The starting design is a 65-residue helical minibinder that lays its second helix across its target, a VRR-NUC domain-containing protein.

Starting design: ELEKVVKEAEDELEKIKPETREDRKAIVKIKVDLMQILQNNEEDKIEDIKDLIKALKEFREAQNQ

Target: MMSEKAFENKIKKFLKEKGCYFLKYNPEYFGIKGTPDLLICCNGYFLGIEVKRETGKPSKLQLKKIEEIKNAGGIAMVLYPSGFEKFKKLIEELWNE

Folding the sequences together gives this model.
């Protein structure tokens, strides 16, 4: 089973290869609790991605922040390794003009 | 059951050609919602997804006129 960190690194590698800007959120700097792990700018679209290993569960606060991002007009989701191939297709679709 | 309706909705979404960045974002957001519904095994959403499929077919047919 792939660890959360290994999966996160795989996501970061893909994002870098596609030319997306991303930031790993570090709450130790007065961060907002529950903020998704990765904040991404992909072709001008904002994404917040909560990274989980396949058996992980998002907290209620993490789910609330996901809804807040969606309500603000962004894209946000919990992403598991089993969803990675679909995620890659979604990123590619955002680059299609 | 849930997998079947999600797949059908995804297939209908693939047939829509976005004309604007907002269309593209809306399509991707729906695909993300379908992913989350399937990942969470939200079987109570099956009827909503069937309604979505109907709406997507109607939208596509109206767009082609």
């Amino acid at each position: 089973m792939m660890s959360e960190k290994a999966f996160e690194n795989k996501i970061k590698k893909f994002l870098k290869e596609k030319g997306c800007y991303f930031l790993k959120y570090n709450p130790e700097y007065f961060g907002i609790k529950g903020t998704p792990d990765l904040l991404i700018c992909c072709n001008g679209y904002f994404l917040g991605i909560e990274v989980k290993r396949e058996t992980g569960k998002p907290s209620k606060l993490q789910l609330k922040k996901i809804e807040e991002i969606k309500n603000a007009g962004g894209i946000a989701m919990v992403l598991y390794p089993s969803g990675f191939e679909k995620f890659k297709k979604l990123i590619e679709e955002l680059w299609n003009e | 059951e849930l997998e079947k309706v999600v797949k059908e909705a995804e297939d209908e979404l693939e047939k829509i050609k976005p004309e604007t960045r907002e269309d593209r974002k809306a399509i991707v957001k729906i695909k993300v919602d379908l992913m989350q519904i399937l990942q969470n095994n939200e079987e109570d959403k099956i009827e909503d997804i069937k309604d979505l499929i109907k709406a997507l077919k109607e939208f596509r047919e109206a767009q082609n006129q």

In the middle of that helix, binder Val28, Val32 and Met35 cover a hydrophobic patch that includes target Met77, Leu90 and Leu94. Toward its ends, binder Arg21 rests on target Tyr45 and binder Gln39 on target Tyr80. Binder Glu10, Lys31 and Asp33 form salt bridges with target Lys86, Glu93 and Lys70, respectively.

All structures and effects on binding here are computed predictions, not measurements. Edits always refer to the binder.

## Round 1

Q: What does Lys25Ala+Gln36Asn+Asp48Ala do to the starting design?

A: The predicted effect is strongly negative. Ala25 still touches target Tyr45 but gives up Ile75 and a hydrogen bond to the Gly73 backbone. The shorter Asn36 loses target Met77 and Val78, while position 48 has no lasting contact either way. Binder Glu10 also loses its salt bridge, so scattered losses may add up.

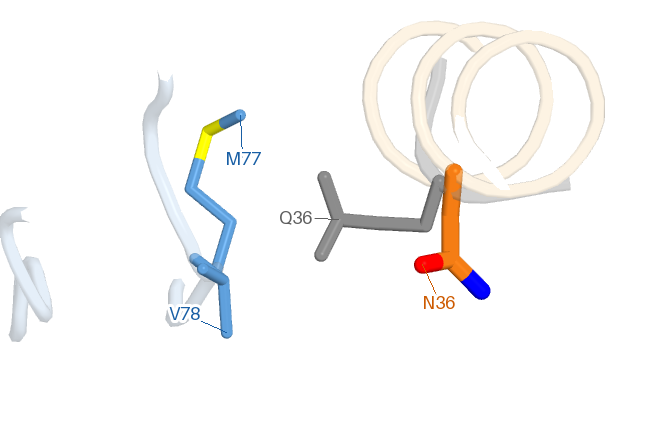
Gln36Asn near target Met77 and Val78, with the old side chain gray, the new one orange and target residues blue. The close-ups each come from a single predicted structure, whose polar contacts are dashed; only those that persist from model to model count as bonds in the text.

## Round 2

Q: How does Glu10Arg+Lys25Arg+Lys29Arg compare with the start?

A: It is expected to be a weaker binder. Arg10 replaces the salt bridge to target Lys86 with a meeting of positive charges, a plausible cost. Arg25 loses target Ile75, while Arg29 gains packing against target Lys70 and Ile75 but drops a hydrogen bond to the Gly74 backbone.

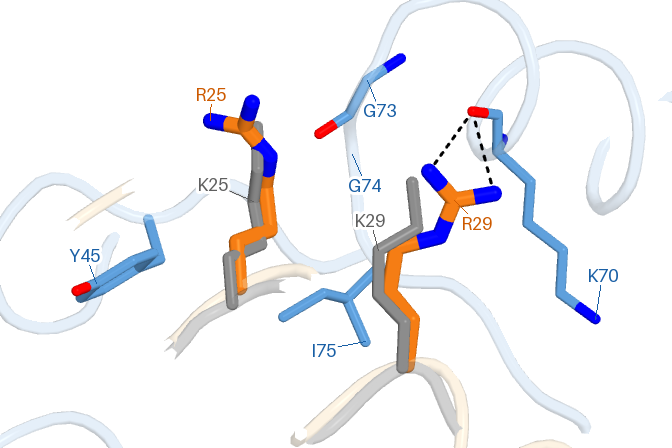
Lys29Arg and Lys25Arg beside target Tyr45, Lys70 and Ile75.

## Round 3

Q: What follows from Arg21Met+Lys25Ala+Gln36Ile?

A: The calculation strongly disfavors it, and the start remains the best design so far. The binder cannot be placed reliably, so its new contacts are unknown. The old side chains hydrogen-bond to the target backbone at Asn43, Gly73 and Val78. Their nonpolar replacements cannot, which may explain the result.

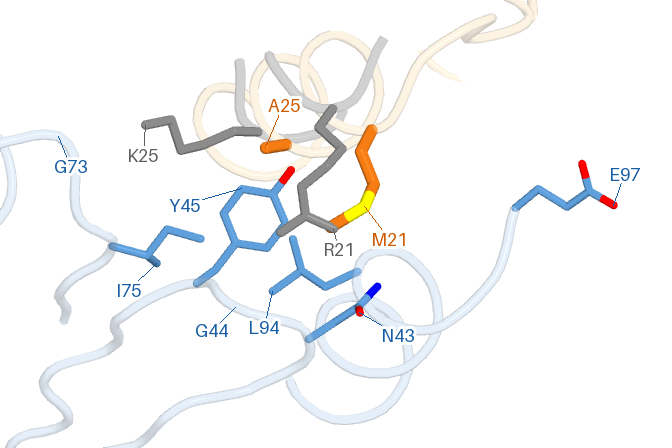
Arg21Met and Lys25Ala with target Asn43, Tyr45 and Gly73.

## Round 4

Q: How does Lys25Ala+Lys29Gln+Gln36Asn fare?

A: Against the start, the predicted effect is negative. Gln29 trades hydrogen bonds to the backbone of target Lys70 and Gly74 for one to Ala76, and leans on Lys70 and Ile75. Ala25 retains only target Tyr45, and binder Asn36 and Met35 both lose target Met77. The losses apparently outweigh the gains.

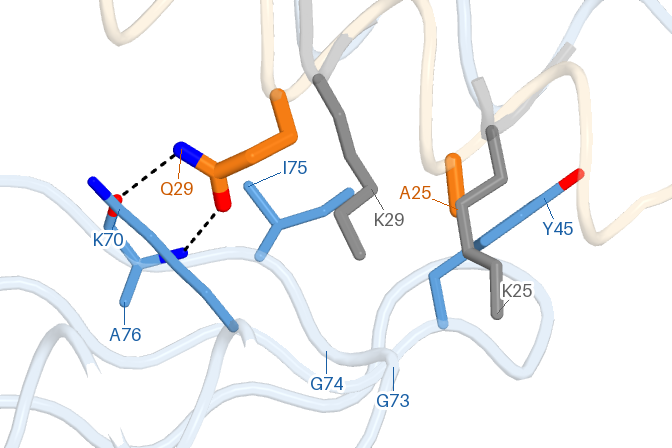
Lys29Gln and Lys25Ala near target Tyr45, Ile75 and Ala76.

## Round 5

Q: What about Lys29Arg+Val32Ala+Gln36Asn?

A: This set is favored by the calculation and becomes the best design so far. Arg29 keeps the backbone hydrogen bonds to target Lys70 and Gly74 and adds packing against Lys70 and Ile75. Ala32 still meets target Met77, while Asn36 leaves that residue but keeps its bond to the target Val78 backbone. Smaller side chains may let the helix settle better, though no edit can take sole credit.

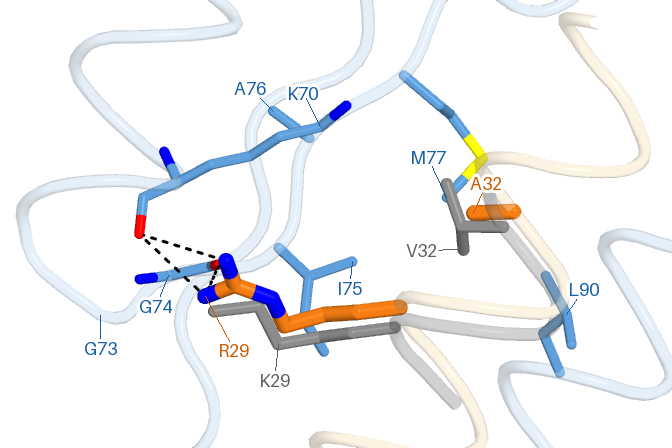
Lys29Arg and Val32Ala with target Lys70, Gly74, Ile75 and Met77.

## Round 6

Q: What happens when Leu13Ala+Lys25Ala+Arg29Gln is added?

A: The predicted effect is positive, and all three edits carry forward. Position 13 has no stable target contact before or after. Ala25 loses target Gly73 but still touches Tyr45 and Ile75. Gln29 preserves the packing of arginine and moves its hydrogen bonding to the target Ala76 backbone. Round 4's design differs only in having Leu13 and Val32, so one or both alanines there appear to matter.

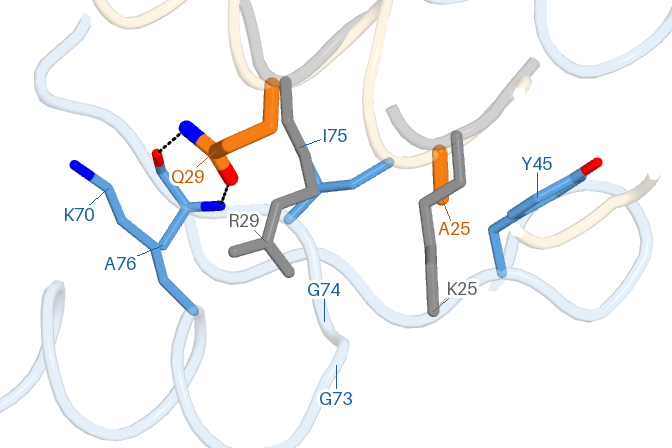
Arg29Gln and Lys25Ala beside target Tyr45, Ile75 and Ala76.

## Round 7

Q: How does the best design so far respond to Ile27Leu+Val28Tyr+Asp33Glu?

A: The edits are predicted to be very damaging, and no dependable binding arrangement emerges. Beforehand, Ile27 only grazes target Glu93, Asp33 pairs with target Lys70, and Val28 nestles among target Ile75, Leu90, Glu93 and Leu94. Tyrosine may be too large for that space.

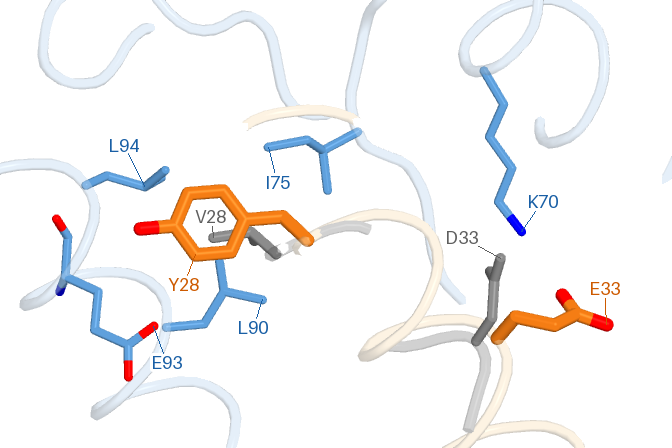
Val28Tyr and Asp33Glu with target Lys70, Ile75, Leu90 and Leu94.

## Round 8

Q: What comes of Glu14Asn+Val28Ile+Asn40Tyr?

A: A much weaker binder is expected. Position 14 stays off the target, and Ile28 keeps the partners valine had. Where Asn40 just brushed target Tyr80, Tyr40 lies against target Pro58, Leu63, Val78 and Tyr80. The interface grows, so the contacts do not explain the decline.

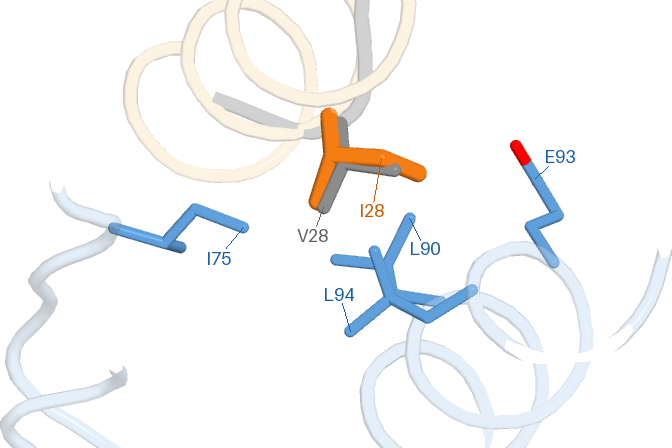
Val28Ile among target Ile75, Leu90, Glu93 and Leu94.

## Round 9

Q: What does Arg21Lys do alone?

A: It is disfavored by the calculation. Lysine keeps the contacts with target Asn43 and Tyr45 but loses the salt bridge that Arg21 makes to target Glu97 in the best design so far. Binder Arg24 also lets go of the target Asn96 backbone. Arginine's reach and broad charged tip seem to offer more than charge alone.

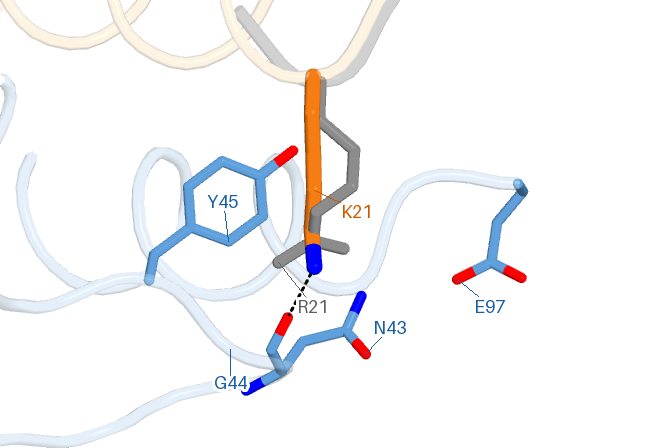
Arg21Lys near target Asn43, Tyr45 and Glu97.

## Round 10

Q: Where does Asp23Thr+Gln29Lys+Asn36Gln lead?

A: Its predicted effect is strongly negative. Lys29 bonds to the target Lys70 backbone but gives up glutamine's packing and its bond to target Ala76, and binder Ala25 loses target Ile75. Binder Gln36 and Met35 regain target Met77, apparently without making up the difference. Position 23 has no lasting contact in either form.

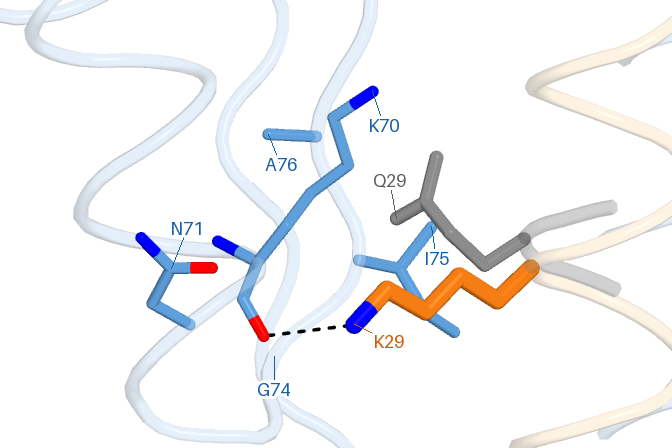
Gln29Lys beside target Lys70, Ile75 and Ala76.

## Round 11

Q: How does Glu10Asp+Gln29Val+Asp33Asn turn out?

A: The calculation heavily disfavors it. Asp10 preserves the salt bridge to target Lys86. Val29 still touches target Lys70 and Ile75, but its side chain cannot hydrogen-bond to Ala76. Asn33 reduces the salt bridge with target Lys70 to a hydrogen bond. These polar losses are the likely cost, despite a new bond from binder Arg24 to target Tyr45.

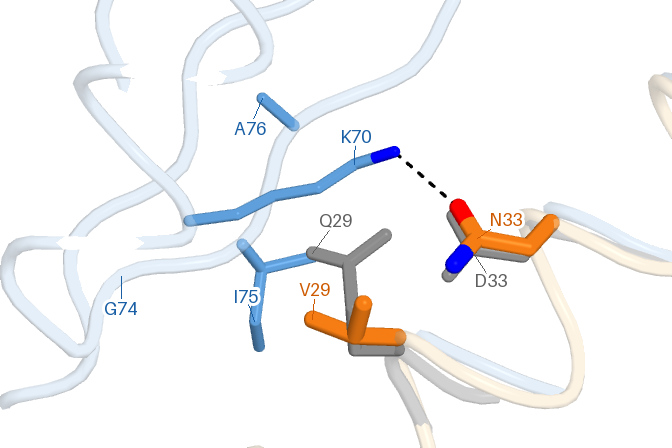
Gln29Val and Asp33Asn with target Lys70, Ile75 and Ala76.

## Round 12

Q: What is the effect of Met35Asp?

A: It is predicted to be damaging. Methionine lies against target Gly83 and Lys86, and aspartate exchanges that packing for a salt bridge to Lys86. The new pair probably fails to repay the lost packing and the cost of stripping water from a charge.

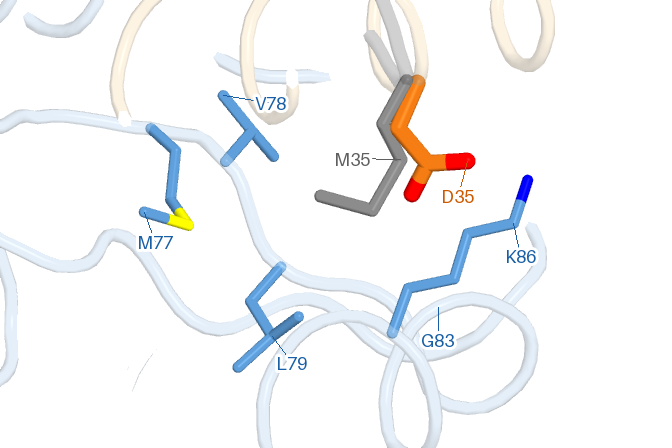
Met35Asp near target Met77, Gly83 and Lys86.

## Round 13

Q: And Gln39Glu?

A: This edit is predicted to be tolerated, with essentially no change, and is not kept. Both side chains rest on target Tyr80. Their shapes are alike, which suggests that packing matters more here than charge.

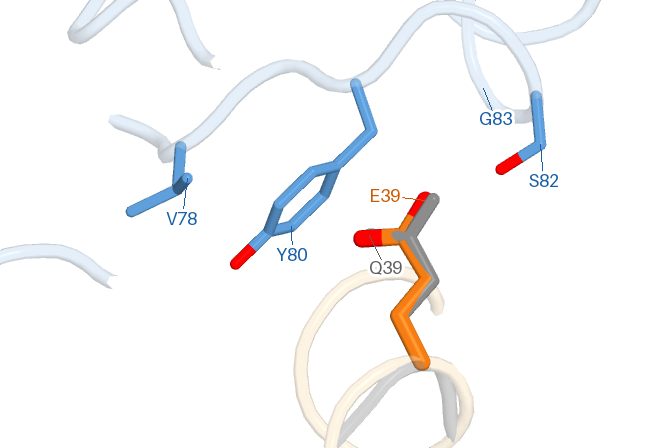
Gln39Glu beside target Tyr80 and Ser82.

## Round 14

Q: What does Arg21Trp+Ala25Phe+Asn36Met bring?

A: The design is expected to be a far weaker binder, and its position on the target is uncertain. The edits remove the side chains that bond to target Asn43, Glu97 and Val78. Two large rings might also crowd target Tyr45, which Arg21 and Ala25 both touched.

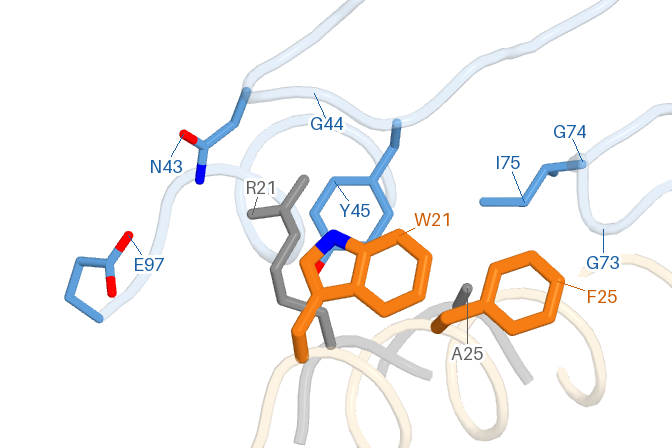
Arg21Trp and Ala25Phe with target Asn43, Tyr45, Ile75 and Glu97.

## Round 15

Q: How does Arg21Tyr+Ala32Met+Asp33Tyr compare with the best design so far?

A: It is predicted to be highly damaging. Tyr21 packs and hydrogen-bonds at target Gly44 and Tyr45 but loses Asn43 and Glu97, and Tyr33 hardly reaches target Lys70. Met32 extends beyond target Met77 to Ile75, Phe87 and Leu90, while binder Val28 loses target Leu90. Broken salt bridges and crowding could each contribute.

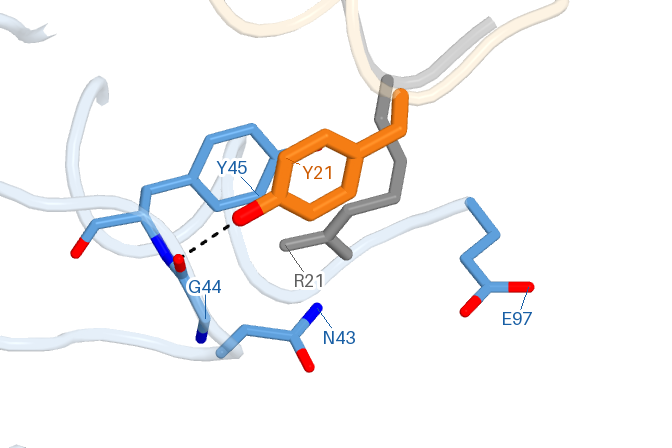
Arg21Tyr near target Gly44, Tyr45 and Glu97.

## Round 16

Q: What happens with Arg24Tyr?

A: The predicted effect is large and negative. Tyrosine keeps target Tyr45 and touches Glu97, but loses Leu94 and the hydrogen bond to the Asn96 backbone. Binder Val28 also slips off target Glu93. A rigid ring seems unable to supply arginine's mix of flexible packing and hydrogen bonding.

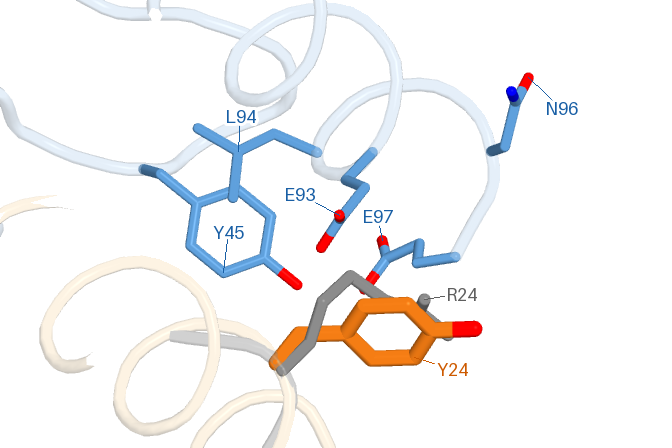
Arg24Tyr among target Tyr45, Leu94, Asn96 and Glu97.

## Round 17

Q: How does Arg21Ala fare?

A: A weaker binder is expected. Alanine still touches target Tyr45, but the bonds to target Asn43 and Glu97 disappear, and binder Val28 loses target Glu93. As with lysine, contact with the tyrosine appears insufficient to replace arginine.

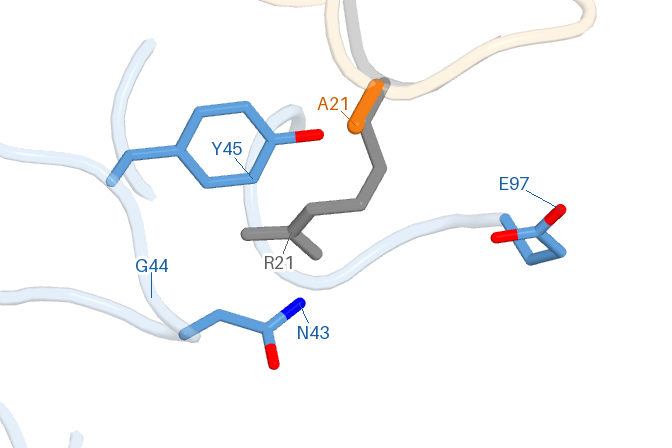
Arg21Ala beside target Asn43, Tyr45 and Glu97.

## Round 18

Q: What results from Arg21Val+Val28Ala+Lys31Met?

A: The set is strongly disfavored by the calculation, which finds no trustworthy placement for the binder. The edits remove the charges that paired with target Glu97 and Glu93 and shrink the side chain facing target Ile75, Leu90 and Leu94. Any of these could be responsible.

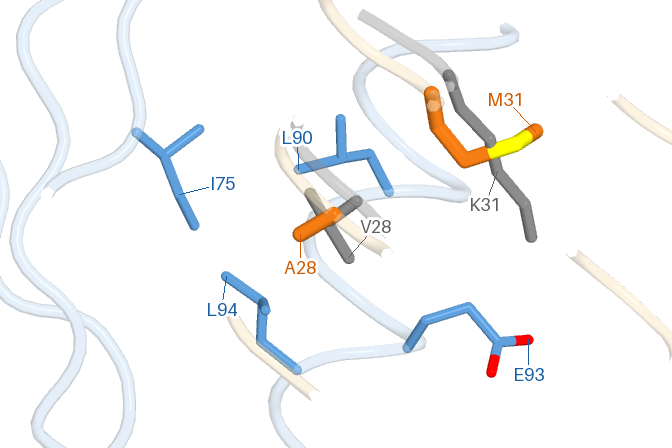
Val28Ala and Lys31Met with target Ile75, Leu90, Glu93 and Leu94.

## Round 19

Q: What does Gln39Ile do?

A: It is predicted to be advantageous and is kept. Like glutamine, isoleucine rests on target Tyr80, so no new partner explains the gain. A nonpolar side chain may suit the aromatic ring better than either glutamine or glutamate.

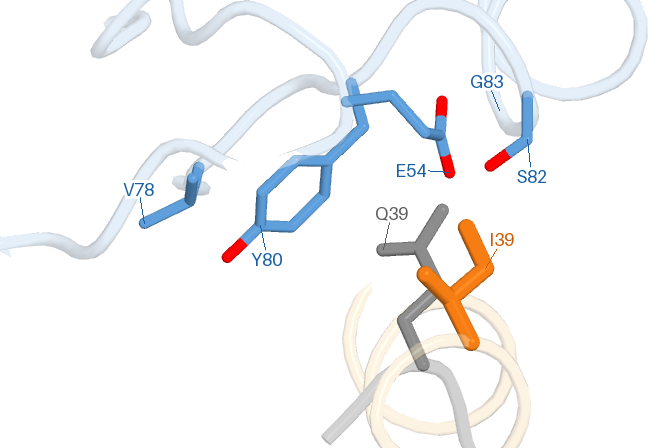
Gln39Ile near target Val78, Tyr80 and Ser82.

## What the predictions favor

The best design overall comes from round 19 and carries Leu13Ala+Lys25Ala+Lys29Gln+Val32Ala+Gln36Asn+Gln39Ile relative to the start. It is expected to be a much stronger binder than the start, and its interface is modelled with confidence.

Final design: ELEKVVKEAEDEAEKIKPETREDRAAIVQIKADLMNILINNEEDKIEDIKDLIKALKEFREAQNQ

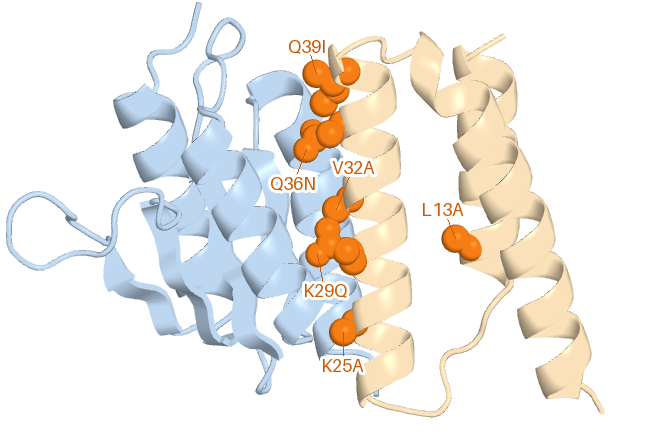
The whole final complex, with the target pale blue, the binder pale orange and side chains that differ from the start as orange spheres.

The predictions favor a helix that covers the target's hydrophobic patch and hydrogen-bonds to the exposed backbone around it. Single edits give the clearest guidance. They favor arginine at binder position 21 for target Asn43, Tyr45 and Glu97, and arginine at 24 for target Tyr45, Leu94 and Asn96. They also favor nonpolar packing, with binder Met35 against target Gly83 and Lys86 and binder Ile39 against target Tyr80.

Combined edits give more tentative guidance. They point to a compact binder center of Ala25, Val28 and Ala32, with Gln29 and Asn36 offering amides to the backbone of target Ala76 and Val78. The favored designs also retain the salt bridges from binder Glu10, Lys31 and Asp33 to target Lys86, Glu93 and Lys70.

The predictions argue against replacing either arginine or putting aspartate at binder position 35. Less certainly, they discourage enlarging the central side chains, breaking the salt bridges or placing a positive charge beside target Lys86.